The surface covered by the binder had two parts: a sheet of aromatic side chains edged with charged loops, and a group of largely hydrophobic helices beside an exposed strand. It belonged to a cold-shock DNA-binding protein from Actinomycetes.

Our target sequence: MVGTGRILRFDGVRGYGFIAPDAGGDDIFMHANDLQDEKHLFQPGTLVEFEAEESDRGPKASVVRLARRAQARPAPASPLASPSMANGRSDADDDDMCDVLTVGEFRHLLTETLIESVPTLTGGQISQIRQRLTSLAQARGWVESQ

Against it lay a 65-residue minibinder, built from a short strand and two helices.

Our starting design: HRRRRGRRIRISFYELFLNLREFYREAMREFKEIVGPGNVEILRQLREALIEILFAIDYLQRRGQ

A model of the two together, with the target as the first chain:
Amino acid sequence: MVGTGRILRFDGVRGYGFIAPDAGGDDIFMHANDLQDEKHLFQPGTLVEFEAEESDRGPKASVVRLARRAQARPAPASPLASPSMANGRSDADDDDMCDVLTVGEFRHLLTETLIESVPTLTGGQISQIRQRLTSLAQARGWVESQ
Amino acid sequence: HRRRRGRRIRISFYELFLNLREFYREAMREFKEIVGPGNVEILRQLREALIEILFAIDYLQRRGQ
Repeated sequence: MVGTGRILRFDGVRGYGFIAPDAGGDDIFMHANDLQDEKHLFQPGTLVEFEAEESDRGPKASVVRLARRAQARPAPASPLASPSMANGRSDADDDDMCDVLTVGEFRHLLTETLIESVPTLTGGQISQIRQRLTSLAQARGWVESQ
Repeated sequence: HRRRRGRRIRISFYELFLNLREFYREAMREFKEIVGPGNVEILRQLREALIEILFAIDYLQRRGQ
């Protein structure tokens, strides 16, 4: 599959990000190794061309490049507002050990992020999202199975 | 402070990468079910929030303390 889309997020330190396809459908996961341009150029809102492959785990970009028309055409309007999208420096530790989060930590993270980013959600919707995402994270061992 | 064995897990970077991708896809499906697939603007906001959540999970798990 070949298409265009916009970068939702990309973290060059962690080496992955997401593309929102212009044609709609599921967001496309991308890895830094598949970028055909310098990593720092792939900022949120940047228009890209991509080739995606289907897989059992969802579509993944196999090639991603800056769209040539992005240099010669009007920029898309809305989500190019870019407060500092670069996270602060994270510790680049290549140990394979990861902490398991407590249920409280995870629920707090979800609640704060949802309230801040999606203020029109009802309390019932926030509660449902917390329940379902906590279950998904517990199934992966990221959150304690309390 | 109660400590439990296995409060940390061993996971390769590649396996973490695959798990984040799967989690993202599954979470977006849950959002569509909870708010309705026709609520495009809310789903767009949830998508952006989910991405912030994923990077925060990754950060918290790798920092340890």

Every structure and outcome here was predicted by a model, and none was tested experimentally.

We began with F17→Y + Y24→F, in the binder's first helix. F17 rested against target Y16, F29, H31 and K60, while Y24 touched target F18 and hydrogen-bonded to D27. The predicted effect on binding was negligible, and the starting design stayed. Y17 lay against target F29, M30 and H31, and F24 kept its neighbors but lost the hydrogen bond. The pairing could have hidden opposing effects.

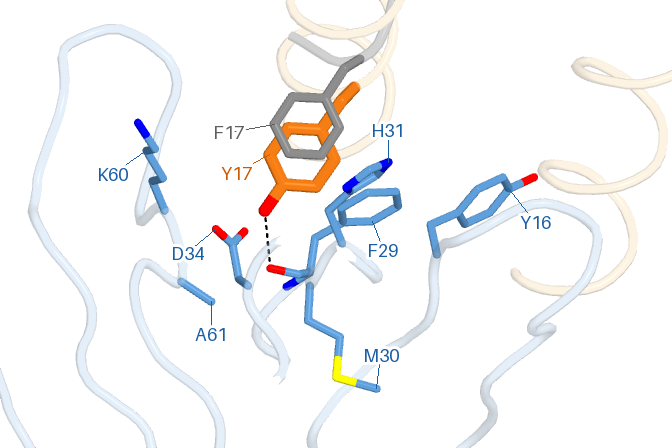
F17→Y near target Y16, F29, M30, H31 and K60, with the old side chain gray, the new one orange and target residues blue. In every panel, a dashed line is a polar contact in that particular model; the description keeps to bonds found in a majority of the models.

Next came R63→Y, in the binder's tail, where arginine only grazed target D99. Predicted engagement remained steady, and the edit was set aside. Tyrosine found no lasting partner, so there was probably little to gain or lose.

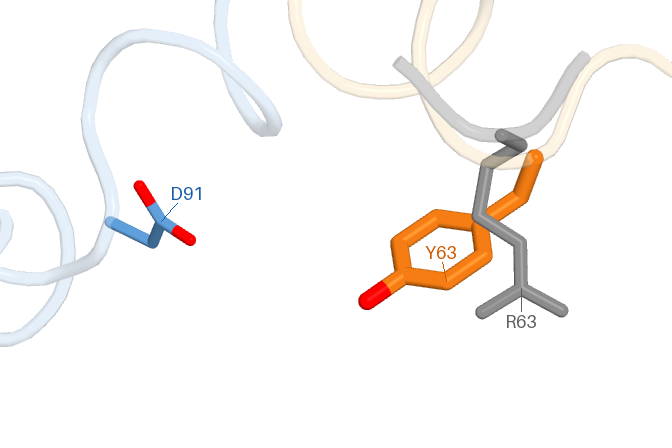
R63→Y, shown with target D91.

The step I51→R replaced a second-helix isoleucine that sat against target L8, R9 and F18. The model flagged a possible affinity gain, and this became the running best. Arginine still touched L8 and F18, and took over from binder R47 in forming a salt bridge with target D27. Its long stem and charged tip plausibly suited a hydrophobic patch bordered by an acid.

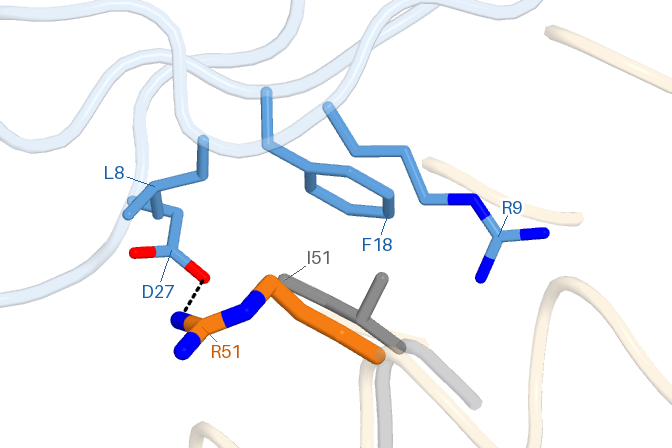
I51→R among target L8, R9, F18 and D27.

F23→L + F55→L removed a ring from each helix. Binder F23 had touched target L133, L136, A137 and W142, and F55 had touched target R9, Y16 and F18. The variant was predicted to engage about as strongly as the running best, which stayed. L23 met target F106 and W142, while L55 retained R9 and F18. Smaller hydrophobic side chains apparently sufficed.

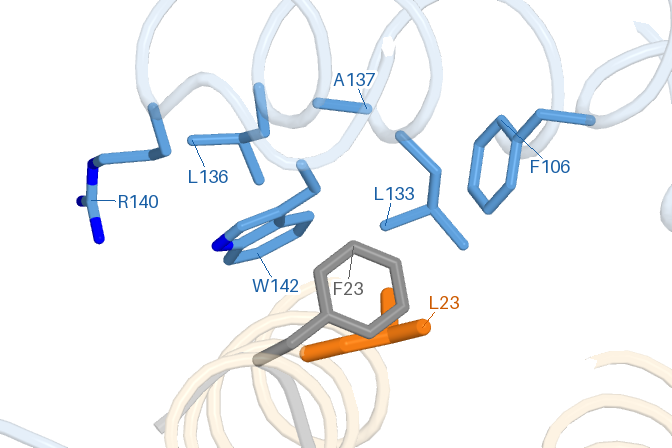
F23→L with target F106, L133, L136, A137 and W142.

Q61→M came at the end of the second helix, where glutamine touched target W142 and hydrogen-bonded to the backbone of D99. In silico, affinity improved over the running best, and the edit was carried forward. Methionine gave up the side-chain hydrogen bond, kept the one between backbones, and nestled against target C98, L101 and W142. That mostly nonpolar niche probably preferred a flexible hydrophobic group to an amide.

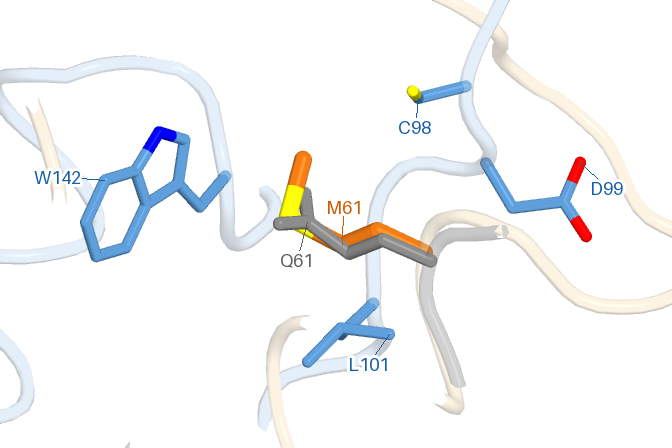
Q61→M beside target C98, D99, L101 and W142.

A27→W enlarged a first-helix alanine that lay against target L133. The prediction was strongly unfavorable, so alanine stayed. Tryptophan reached target F106 as well as L133, so its contacts alone did not explain the loss. Its bulk may have crowded a closely fitted spot.

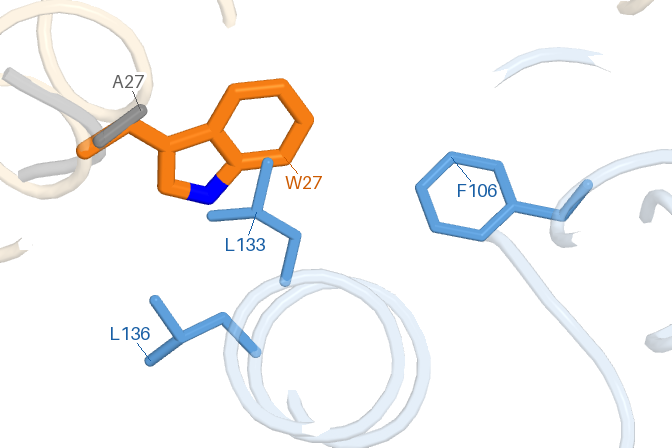
A27→W with target F106, L133 and L136.

R51→A shortened the arginine that touched target L8 and F18 and paired with D27. Modelled engagement faded sharply, and arginine was retained. Alanine reached only F18, which suggested that the missing length and charge had mattered.

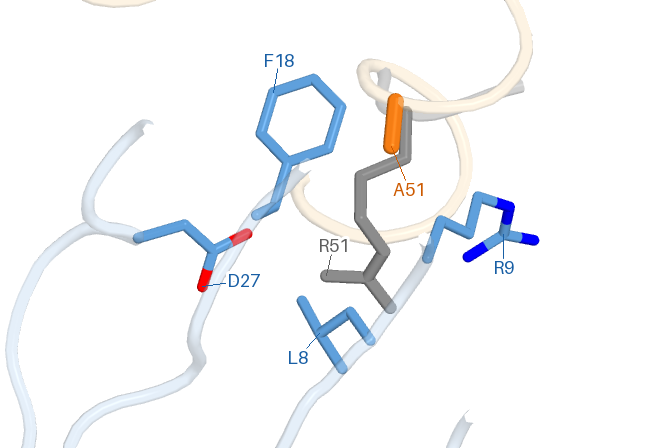
R51→A near target L8, R9, F18 and D27.

Then came Y24→F alone. The tyrosine now lay against target F18, D26, D27 and F29, hydrogen-bonding to both the backbone and side chain of D27. The model flagged a possible affinity loss, and tyrosine stayed. Phenylalanine held only the aromatic neighbors, so the hydroxyl probably anchored this position to the acidic loop. In the opening step, either F17→Y or the different background may have masked that cost.

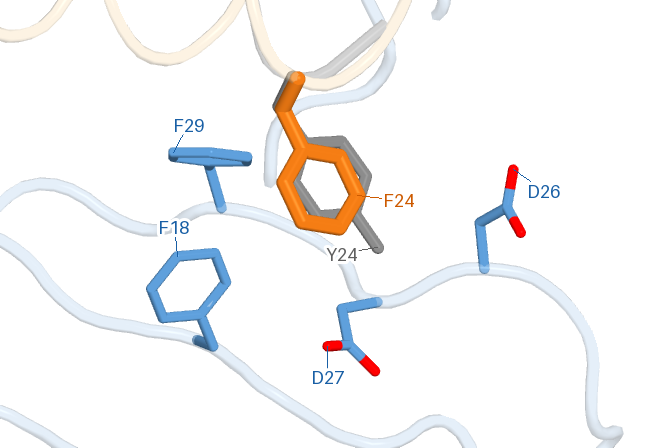
Y24→F with target F18, D26, D27 and F29.

R8→Y took us to the binder's strand, where arginine touched target M97, hydrogen-bonded to its backbone and paired with D99. Computed affinity was on par with the running best, which stood. Tyrosine kept only the packing against M97, suggesting that those polar contacts were dispensable.

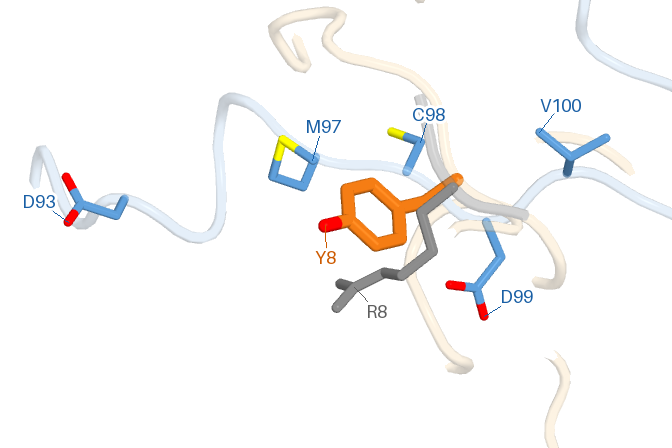
R8→Y alongside target M97, C98, D99 and V100.

R25→N + F55→R changed both helices. Binder R25 had touched target G58 and bonded to the backbone of D56, while F55 covered target R9, D11, Y16 and F18. Predicted affinity declined, and neither edit was kept. N25 stayed on G58 and bonded to the backbone of target R57, but R55 retained only target R9, a like charge. Repulsion and lost packing were plausible causes, though the step did not separate the edits.

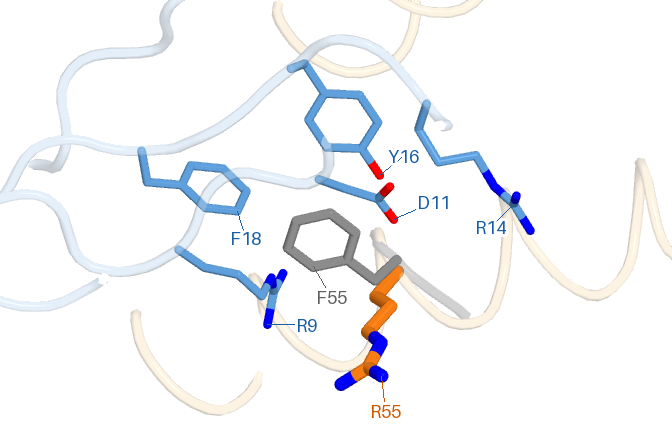
F55→R among target R9, D11, R14, Y16 and F18.

Q45→V + L60→Y altered second-helix residues that touched target V118 and L101, respectively. No real effect was predicted, and the pair was dropped. Each replacement kept the same partner, so these sites seemed tolerant of different shapes.

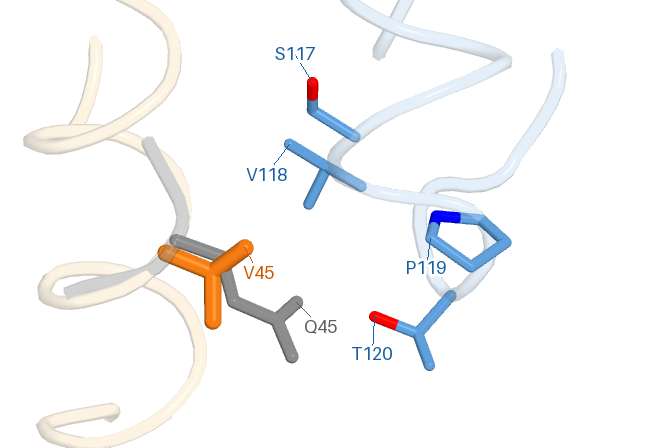
Q45→V near target S117, V118, P119 and T120.

R51→L put a branched hydrocarbon in place of the arginine spanning target L8, F18 and D27. Predicted engagement fell steeply, and arginine stayed. Leucine preserved the packing on L8 and F18 but lost the salt bridge, and binder Y24 lost its bond to the backbone of D27. Binder R47 paired with D27 again, without rescuing the design. Together with isoleucine and alanine, this pointed to a need for positive charge at position 51 itself.

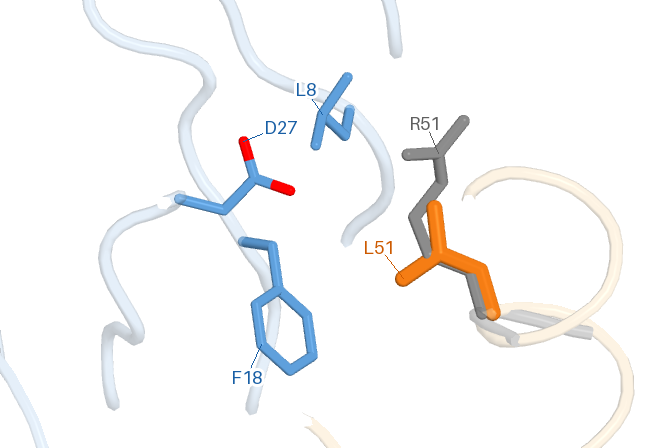
R51→L with target L8, F18 and D27.

In R7→L + L54→E, binder R7, just before the strand, had touched target V100 and shared a backbone hydrogen bond with it. L54, in the second helix, had rested on target F18 and F29. The model flagged a large affinity loss, and both edits were discarded. Neither new residue held a contact, the binder shifted, and its backbone bonds to target D96 and C98 gave way. Placing a carboxylate against aromatic rings was probably costly, although either edit could have contributed.

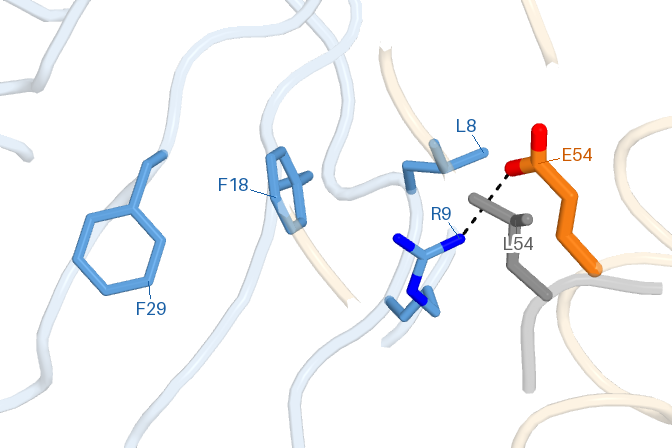
L54→E with target L8, R9, F18 and F29.

L18→F enlarged a first-helix leucine lying against target R57. The variant was predicted to engage less strongly than the running best, so leucine stayed. The ring still touched R57, but binder R21 lost its hydrogen bond to that residue and binder E22 lost its packing there. The extra bulk may have disturbed their fit to the loop.

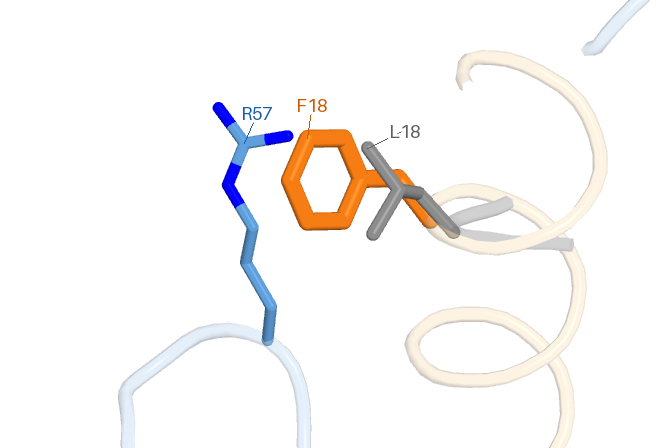
L18→F beside target R57.

R8→N + R25→Q exchanged two binder arginines for amides. The first had contacted target M97 and D99, the second target D56 and G58. In silico, affinity was level with the running best, which remained in place. N8 still touched M97, and Q25 bonded to the backbone of G58. Neither charge seemed essential, which cast more suspicion on F55→R in the earlier pair.

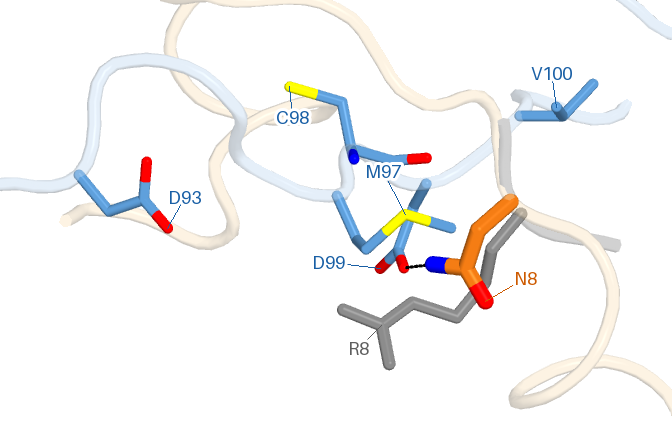
R8→N alongside target M97, C98, D99 and V100.

F13→A + R21→M both fell in the first helix. F13 only brushed target A92 and C98. R21 bonded to the backbone of target R57 and lay against F29, G58 and the similarly charged K60. The prediction was favorable, and both edits joined the running best. A13 had no stable partner, while M21 fitted against target F29, R57, G58 and K60. Keeping a long side chain while relieving repulsion may have helped, but neither edit was tried alone.

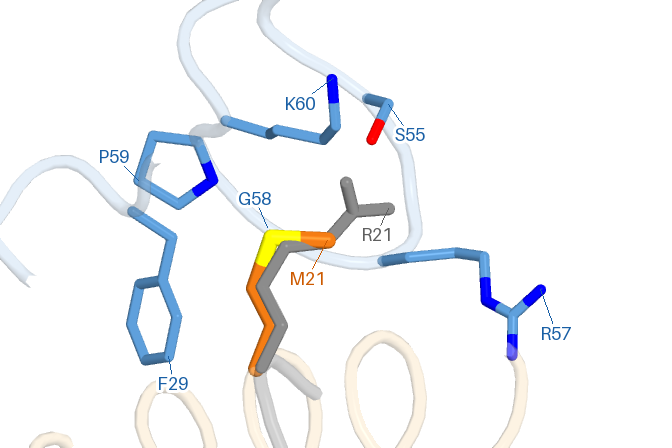
R21→M among target F29, R57, G58 and K60.

L20→Y + E22→Q changed the same helix. L20 had touched target W142, and E22 had formed salt bridges with target R57 and R140. Expected engagement held steady, and the pair was not adopted. Y20 added a contact with target Y16, while Q22 still lay against both arginines without the salt bridges. Added packing may have offset lost attraction, or both changes may have been minor.

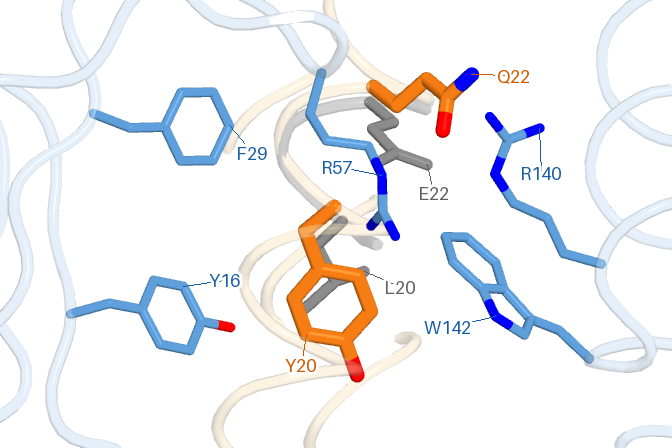
L20→Y + E22→Q with target Y16, F29, R57, R140 and W142.

The best design overall therefore carried F13→A + R21→M + I51→R + Q61→M, and in the predictions it ranked far above the start.

Its sequence: HRRRRGRRIRISAYELFLNLMEFYREAMREFKEIVGPGNVEILRQLREALREILFAIDYLMRRGQ

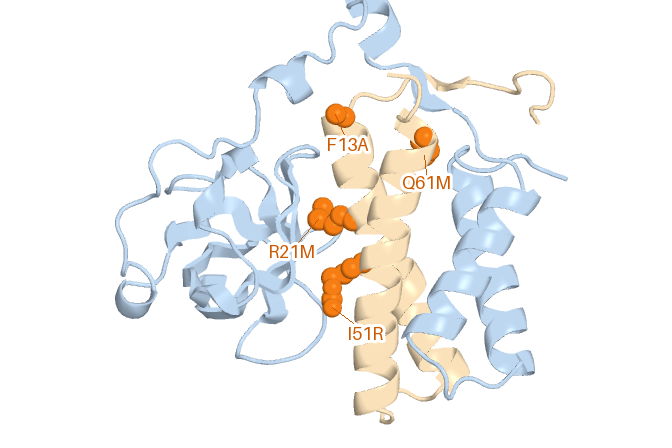
The whole final complex, with the target pale blue, the binder pale orange and side chains that differ from the start as orange spheres.

So what did this target want from a binder? The predictions most clearly favored arginine at 51 and tyrosine at 24, each combining packing on the target's sheet with a polar contact to its D27. They favored methionine at 61, against target C98, L101 and W142. With less certainty, because the evidence came from paired edits, they favored methionine at 21 alongside alanine at 13, hydrophobic side chains at 54 and 55, and an undisturbed backbone pairing along target D96 to V100.

The predictions tolerated the substitutions tried at binder positions 8, 45, 60 and 63. They argued against tryptophan at 27, phenylalanine at 18 and removing the charge at 51, and probably against an acid at 54 or a positive charge at 55. Charge was favored where it could reach a complementary partner, and nonpolar bulk where there appeared to be room for it.